Q: What surface of the cyclophilin TM1367-like domain-containing protein does this minibinder cover?

Target: MKIRITAGTVSVEAELASTPCAGAVAGVLPVTTSPNEWGDEFYFEVPVHMPLDNTATREVKAGDIGYWPPGNAVAIFFGPTPLSTGQDPVPASEVNIIGRITSDPGSLRNARGAGSIRLEPET

Starting binder: GLSIEEEVVMEIEEIQEEILELALFIFRRARRQGKSEEEIEEEIEKFLEEQKEALKEIIRRLLKRLQQ

Here is the predicted structure of the unmutated complex.
Amino acid sequence: MKIRITAGTVSVEAELASTPCAGAVAGVLPVTTSPNEWGDEFYFEVPVHMPLDNTATREVKAGDIGYWPPGNAVAIFFGPTPLSTGQDPVPASEVNIIGRITSDPGSLRNARGAGSIRLEPET
Amino acid sequence: GLSIEEEVVMEIEEIQEEILELALFIFRRARRQGKSEEEIEEEIEKFLEEQKEALKEIIRRLLKRLQQ
Repeated sequence: MKIRITAGTVSVEAELASTPCAGAVAGVLPVTTSPNEWGDEFYFEVPVHMPLDNTATREVKAGDIGYWPPGNAVAIFFGPTPLSTGQDPVPASEVNIIGRITSDPGSLRNARGAGSIRLEPET
Repeated sequence: GLSIEEEVVMEIEEIQEEILELALFIFRRARRQGKSEEEIEEEIEKFLEEQKEALKEIIRRLLKRLQQ
């Protein structure tokens, strides 16, 4: 499923996977909320209650979109987090991989401090 | 400016603050969902236990810097 992510004035294109968790997230779109920041990661609660699945990992890359069960949250990685030792993001705990940014994920660094983030189906 | 020891302490404090921010997010979410005090305590404890190995690795790395 193709989606658009808009944080402040910055917009990126992404694609959600076809896993049950990704489908649950797709089912609550569009969402508009205030993003939390954790280094070069935006995260925010969604009304989705899914356990870790077979995509669960702590090995993520800039551009990955994850679902983090402890927060019932979507996490969007675009660079190093507080636990990173290099340029790759390191999540606080495992996330299900639910999608990936298909444009330039690095552009989201220009959206840090944004008051809103919106995820919506690309039509 | 800062000594190596002062830099290590600041890094540990910074990482503690970042982890507690996530714990607070979990706490607030669980309260909004109407979870009991016991359920909230269990969720926070599980999250903090998951951070234990990451923190040990960070501390080991920082201790190597102090031993220079």

A: It covers an aromatic patch formed by the target's Trp38, Tyr43 and Trp68, bordered by Glu45, Pro70, Asn72, Pro82 and Ala92. The binder's first helix lays Leu22, Phe25 and Ile26 across the patch, with Arg29, Arg32 and Gln33 making polar contacts alongside. Its second helix adds Phe47 and Gln51. All structures and binding outcomes here are predictions from modelling, not measurements.

Q: How would binding shift with I15V+I26F+I58R+R61T?

A: It would likely weaken greatly, and the complex has no reliable placement. The binder's Ile26 normally rests on the target's Trp68 and Pro70, where a phenyl ring may be too bulky. The other mutations affect marginal contacts, but could share the blame.

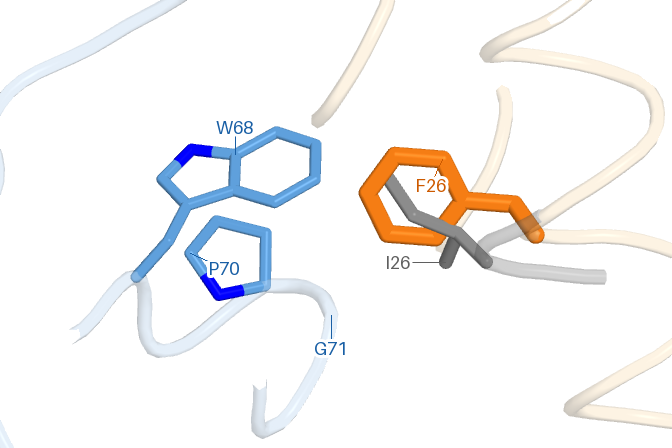
I26F near the target's Trp68, Pro70 and Gly71, with the old side chain gray, the new one orange and target residues blue. In every panel, a dashed line is a polar contact in that particular model; the text follows the consensus of the predictions, so the two can differ.

Q: Does R32D+Q51M improve binding?

A: No, predicted binding is far worse, with no dependable pose. Aspartate puts a negative charge where arginine pairs with the target's Glu45, and methionine cannot replace glutamine's hydrogen bond to the backbone of the target's Ala92. Either could be costly.

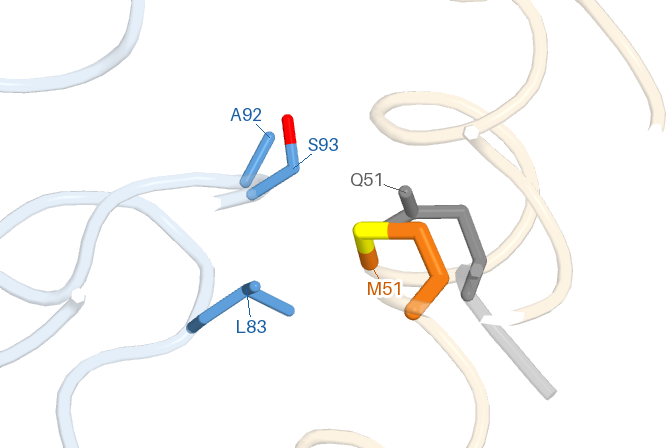
Q51M beside the target's Leu83, Ala92 and Ser93.

Q: Does I15V+E18Q improve the fit?

A: No, predicted binding is about unchanged. Like glutamate, the binder's Gln18 makes a backbone hydrogen bond with the target's Trp38 and lies against Trp38 and Pro82, so the charge seems dispensable. Val15 remains peripheral. The binder's Ala54 and Ile58 settle onto the target's Leu83, but the starting design stays the running best.

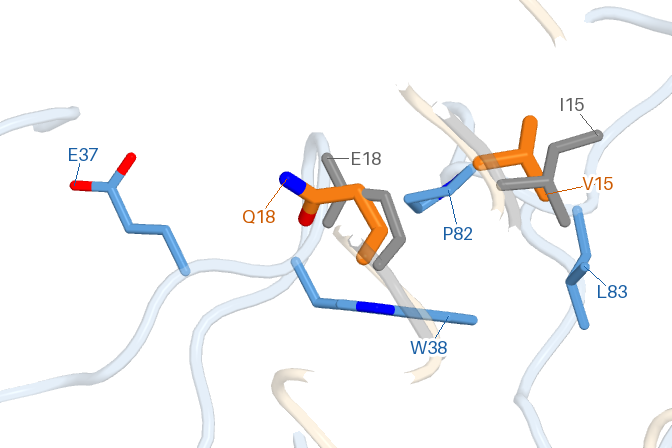
E18Q and I15V with the target's Glu37, Trp38, Pro82 and Leu83.

Q: What would E21D+F25Q+E50N+R61M do?

A: Binding would probably fall sharply, and no trustworthy pose emerges. The binder's Phe25 spans the target's Asn36, Tyr43, Phe44, Glu45, Gly71 and Ala73. Replacing that broad ring with a polar amide is the likeliest cause, since the other mutated residues only graze the target.

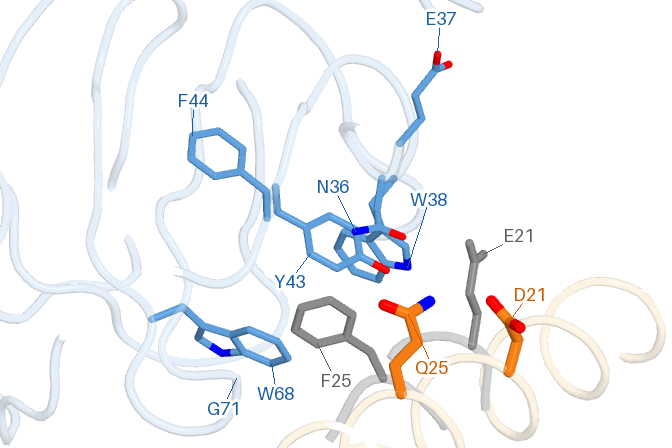
F25Q and E21D, overlaid on the earlier design's pose, near the target's Asn36, Trp38 and Tyr43.

Q: Does L22Y+F25M+I26V+A54G help?

A: No, it is predicted to hurt badly, leaving the pose uncertain. Three central binder residues change together. Tyrosine may crowd leucine's place against the target's Trp38, Tyr43 and Trp68, while methionine and valine offer less surface than the side chains they replace.

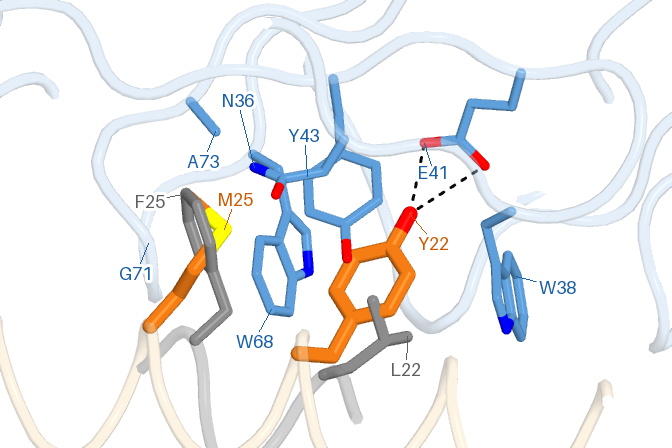
F25M and L22Y among the target's Trp38, Tyr43 and Trp68.

Q: Is the interface better matched with L22A+R29K+A54I+I58L?

A: No, computed binding is much worse, and the arrangement is unresolved. Alanine at binder position 22 probably leaves a hollow over the aromatic patch. Lysine keeps the charge of the binder's Arg29 but may not reproduce its hydrogen bonds to the target's Asn72 and Pro70 backbone.

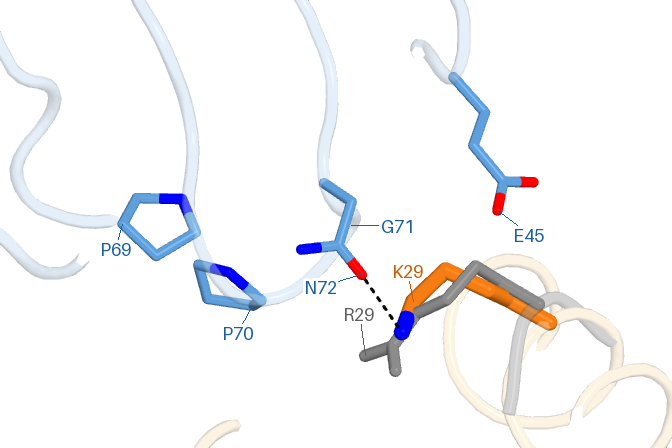
R29K near the target's Glu45, Pro70 and Asn72.

Q: How would binding respond to F25M+R32H?

A: It would likely drop steeply, without a credible pose. Methionine is hydrophobic but lacks phenylalanine's flat face, and histidine, short and mostly neutral, is a poor substitute in the salt bridge to the target's Glu45. The two effects cannot be separated.

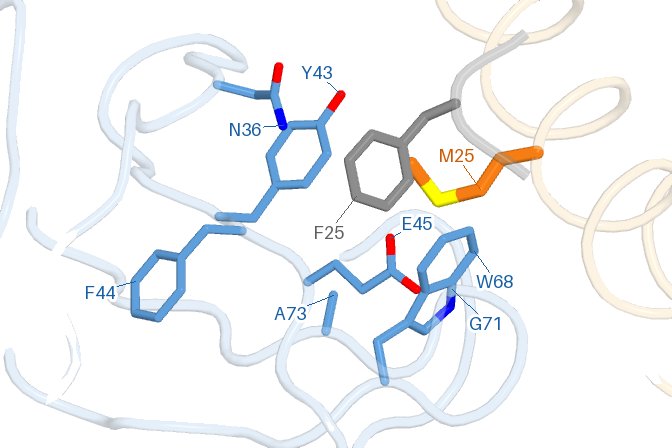
F25M beside the target's Tyr43, Phe44, Glu45 and Gly71.

Q: Does A54P+I58V improve binding?

A: Yes, predicted binding improves, and this variant becomes the running best. Both binder positions go from skimming the target's Leu83 to nestling against it, although the binder's Phe25 loses the target's Ala73. Compact nonpolar side chains plausibly suit this loop leucine. Proline may also bend the helix, but neither mutation is tested alone.

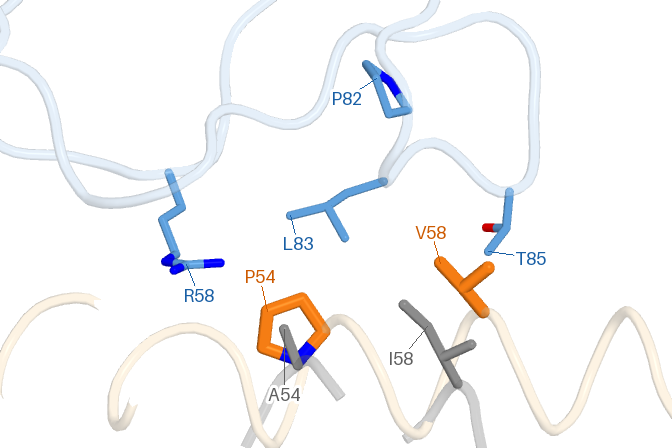
A54P and I58V near the target's Arg58, Pro82, Leu83 and Thr85.

Q: Does R29N+R32Y+F47L+L55I make a better fit on that running best?

A: No, predicted binding worsens greatly, and the binder has no clear position. Both arginines next to the target's Glu45 disappear, taking the salt bridge with them. Leucine at binder position 47 may also cover the target's Trp68 and Ala92 less fully than phenylalanine.

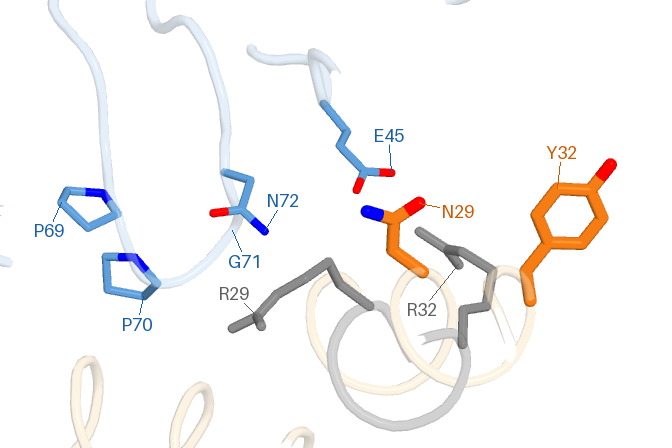
R29N and R32Y near the target's Glu45, Pro70 and Asn72.

Q: Which way would I15L+I26Q+R32G+Q51E move binding?

A: Probably far downward. The binder's Glu51 gains a salt bridge to the target's Arg58, and its Leu15 reaches the target's Pro82. However, the bridge to the target's Glu45 and the hydrogen bond to Ala92 vanish, and binder positions 22 and 26 both lose the target's Trp68. The gains apparently cannot offset those losses.

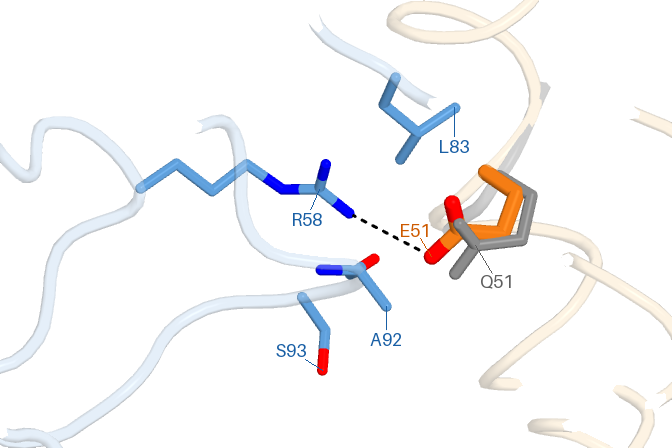
Q51E with the target's Arg58, Leu83, Ala92 and Ser93.

Q: Does I15V+E18Q+R29A+Q67N strengthen binding?

A: Yes, by prediction it does, making this the running best. The binder's Ala29 gives up arginine's contacts with the target's Glu45 and Pro70 and sits against Gly71. The binder's Phe25 regains the target's Ala73, and its Gln33 meets the target's His49. I15V+E18Q was neutral earlier and the binder's Asn67 has no lasting contact, so the small alanine may be allowing a closer fit, though no variant isolates it.

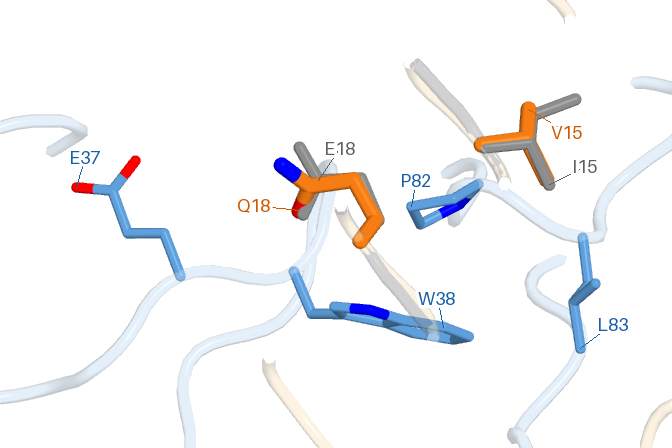
E18Q and I15V beside the target's Glu37, Trp38, Pro82 and Leu83.

Q: Does L22I+F47S+E50Q+P54A improve complementarity?

A: No, modelled binding is far weaker. The binder's Ile22 keeps its aromatic neighbors, and its Gln50 gains a hydrogen bond to the backbone of the target's Glu94. But its Ser47 hardly reaches the target's Trp68 and Ala92, and its Gln51 loses the bond to Ala92. Those losses probably outweigh the new contacts at the edge.

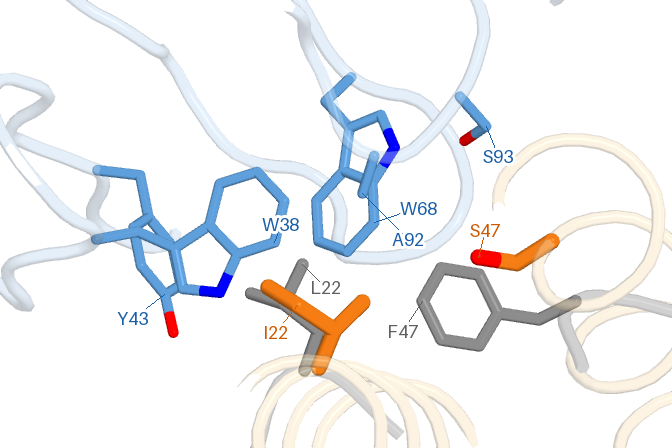
L22I and F47S with the target's Trp38, Tyr43, Trp68 and Ala92.

Q: How would binding change with V15Y+E50T?

A: It would probably weaken a great deal. The binder's Tyr15 leans on the target's Leu83, while its Pro54 loses that contact. Binder residues Ala29 and Gln51 also stop packing against the target's Gly71 and Ala92, respectively. The large ring may shift the binder, despite new hydrogen bonds elsewhere, although Thr50 could contribute.

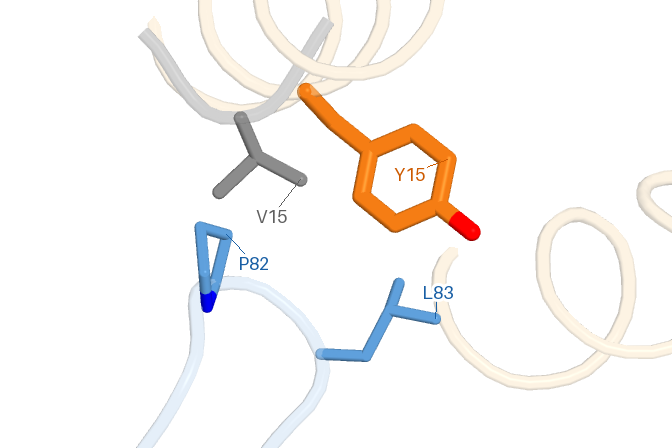
V15Y next to the target's Pro82 and Leu83.

Q: Does I19W+A29L+Q33N+E50Y improve binding?

A: No, the prediction is much worse, with no convincing pose. Leucine may be too bulky against the target's Gly71, and asparagine may fall short of the hydrogen bond glutamine makes with the target's His49. Two large rings also arrive at the margins, so the cause is unclear.

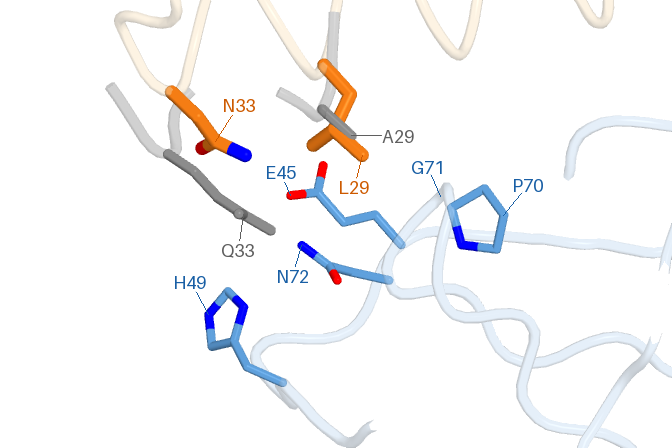
A29L and Q33N near the target's Glu45, His49 and Gly71.

Q: Do the surfaces fit better with F47I+E50Y?

A: No, expected binding falls heavily. The binder's Tyr50 gains contacts with the target's Arg58 and Ser93, but its Ile47 touches the target's Pro70 instead of Trp68 and Ala92. As with serine, new contacts at binder position 50 do not seem to compensate for the missing phenyl ring.

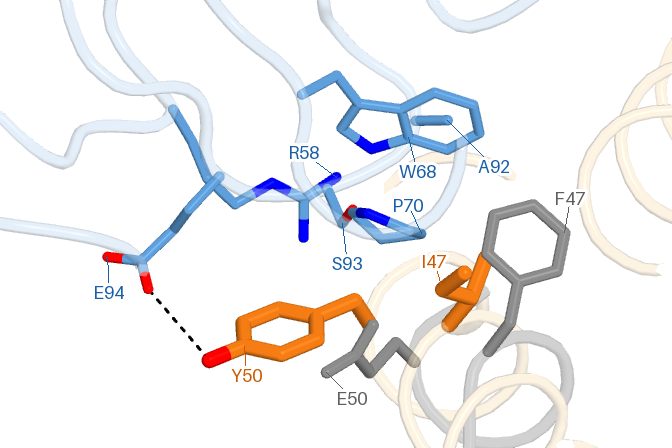
F47I and E50Y with the target's Arg58, Trp68, Pro70, Ala92 and Ser93.

Q: What would happen with E21L+F25L+I26S+A29Y?

A: Binding would likely be far poorer, and the pose is undetermined. Leucine and serine shrink the binder's hydrophobic cover over the target's Tyr43, Trp68 and Pro70, while tyrosine may crowd the target's Gly71.

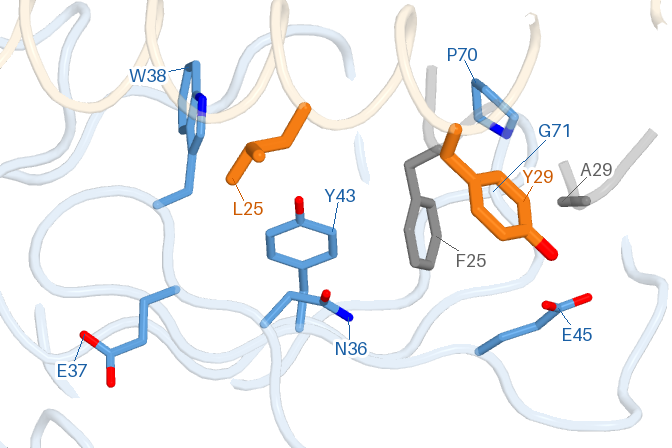
F25L and A29Y, overlaid on the earlier design's pose, near the target's Tyr43, Pro70 and Gly71.

Q: Does F25W+P54Y improve binding?

A: No, it is predicted to be much worse, with no secure placement. Tryptophan keeps an aromatic face but may overfill phenylalanine's site, and tyrosine replaces a compact contact on the target's Leu83 with a bulky one. Either could disrupt the fit.

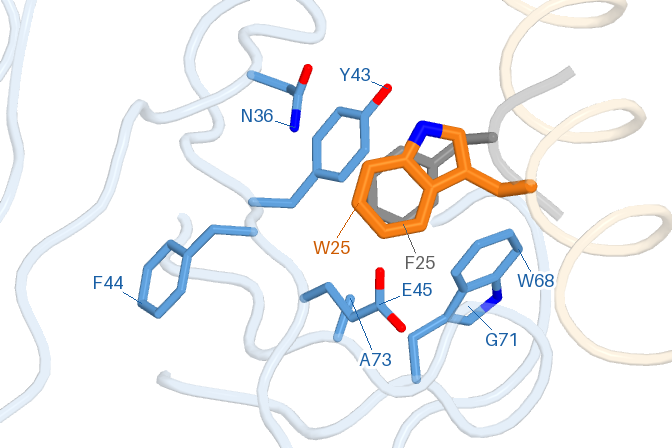
F25W among the target's Asn36, Tyr43, Glu45 and Trp68.

Q: Which design is best overall?

A: The one carrying A54P+I58V and then I15V+E18Q+R29A+Q67N. It is predicted to bind better than the start, and its interface is modelled with confidence.

Final binder: GLSIEEEVVMEIEEVQEQILELALFIFRAARRQGKSEEEIEEEIEKFLEEQKEPLKEVIRRLLKRLNQ

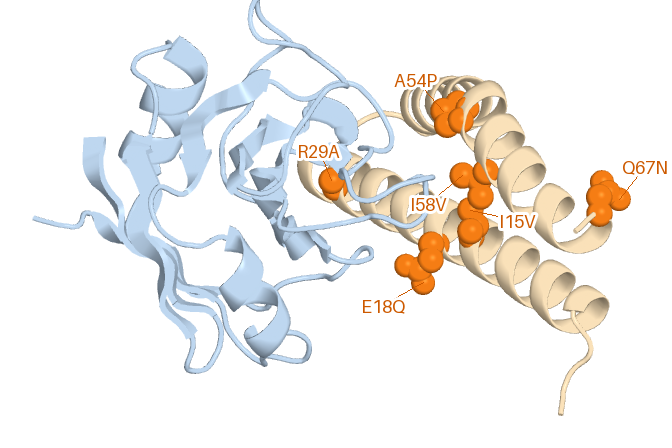
The whole final complex, with the target pale blue, the binder pale orange and side chains that differ from the start as orange spheres.

Q: What does this target want from a binder?

A: The predictions favor a hydrophobic center, with binder residues Leu22, Phe25, Ile26 and Phe47 covering the target's Trp38, Tyr43 and Trp68. Around it, they favor keeping the binder's Arg32 paired with the target's Glu45, Gln51 bonded to the target's Ala92 backbone, and Gln33 beside the target's His49. Binder position 18 appears to accept glutamate or glutamine against the target's Trp38. Compact side chains seem to suit the edges, with the binder's Ala29 on the target's Gly71, and its Pro54 and Val58 on the target's Leu83.

The predictions argue against replacing either central phenylalanine, putting large rings at binder positions 15, 29 or 54, or trading central packing for peripheral polar contacts. Because every variant combines mutations, these preferences for individual positions remain inferences.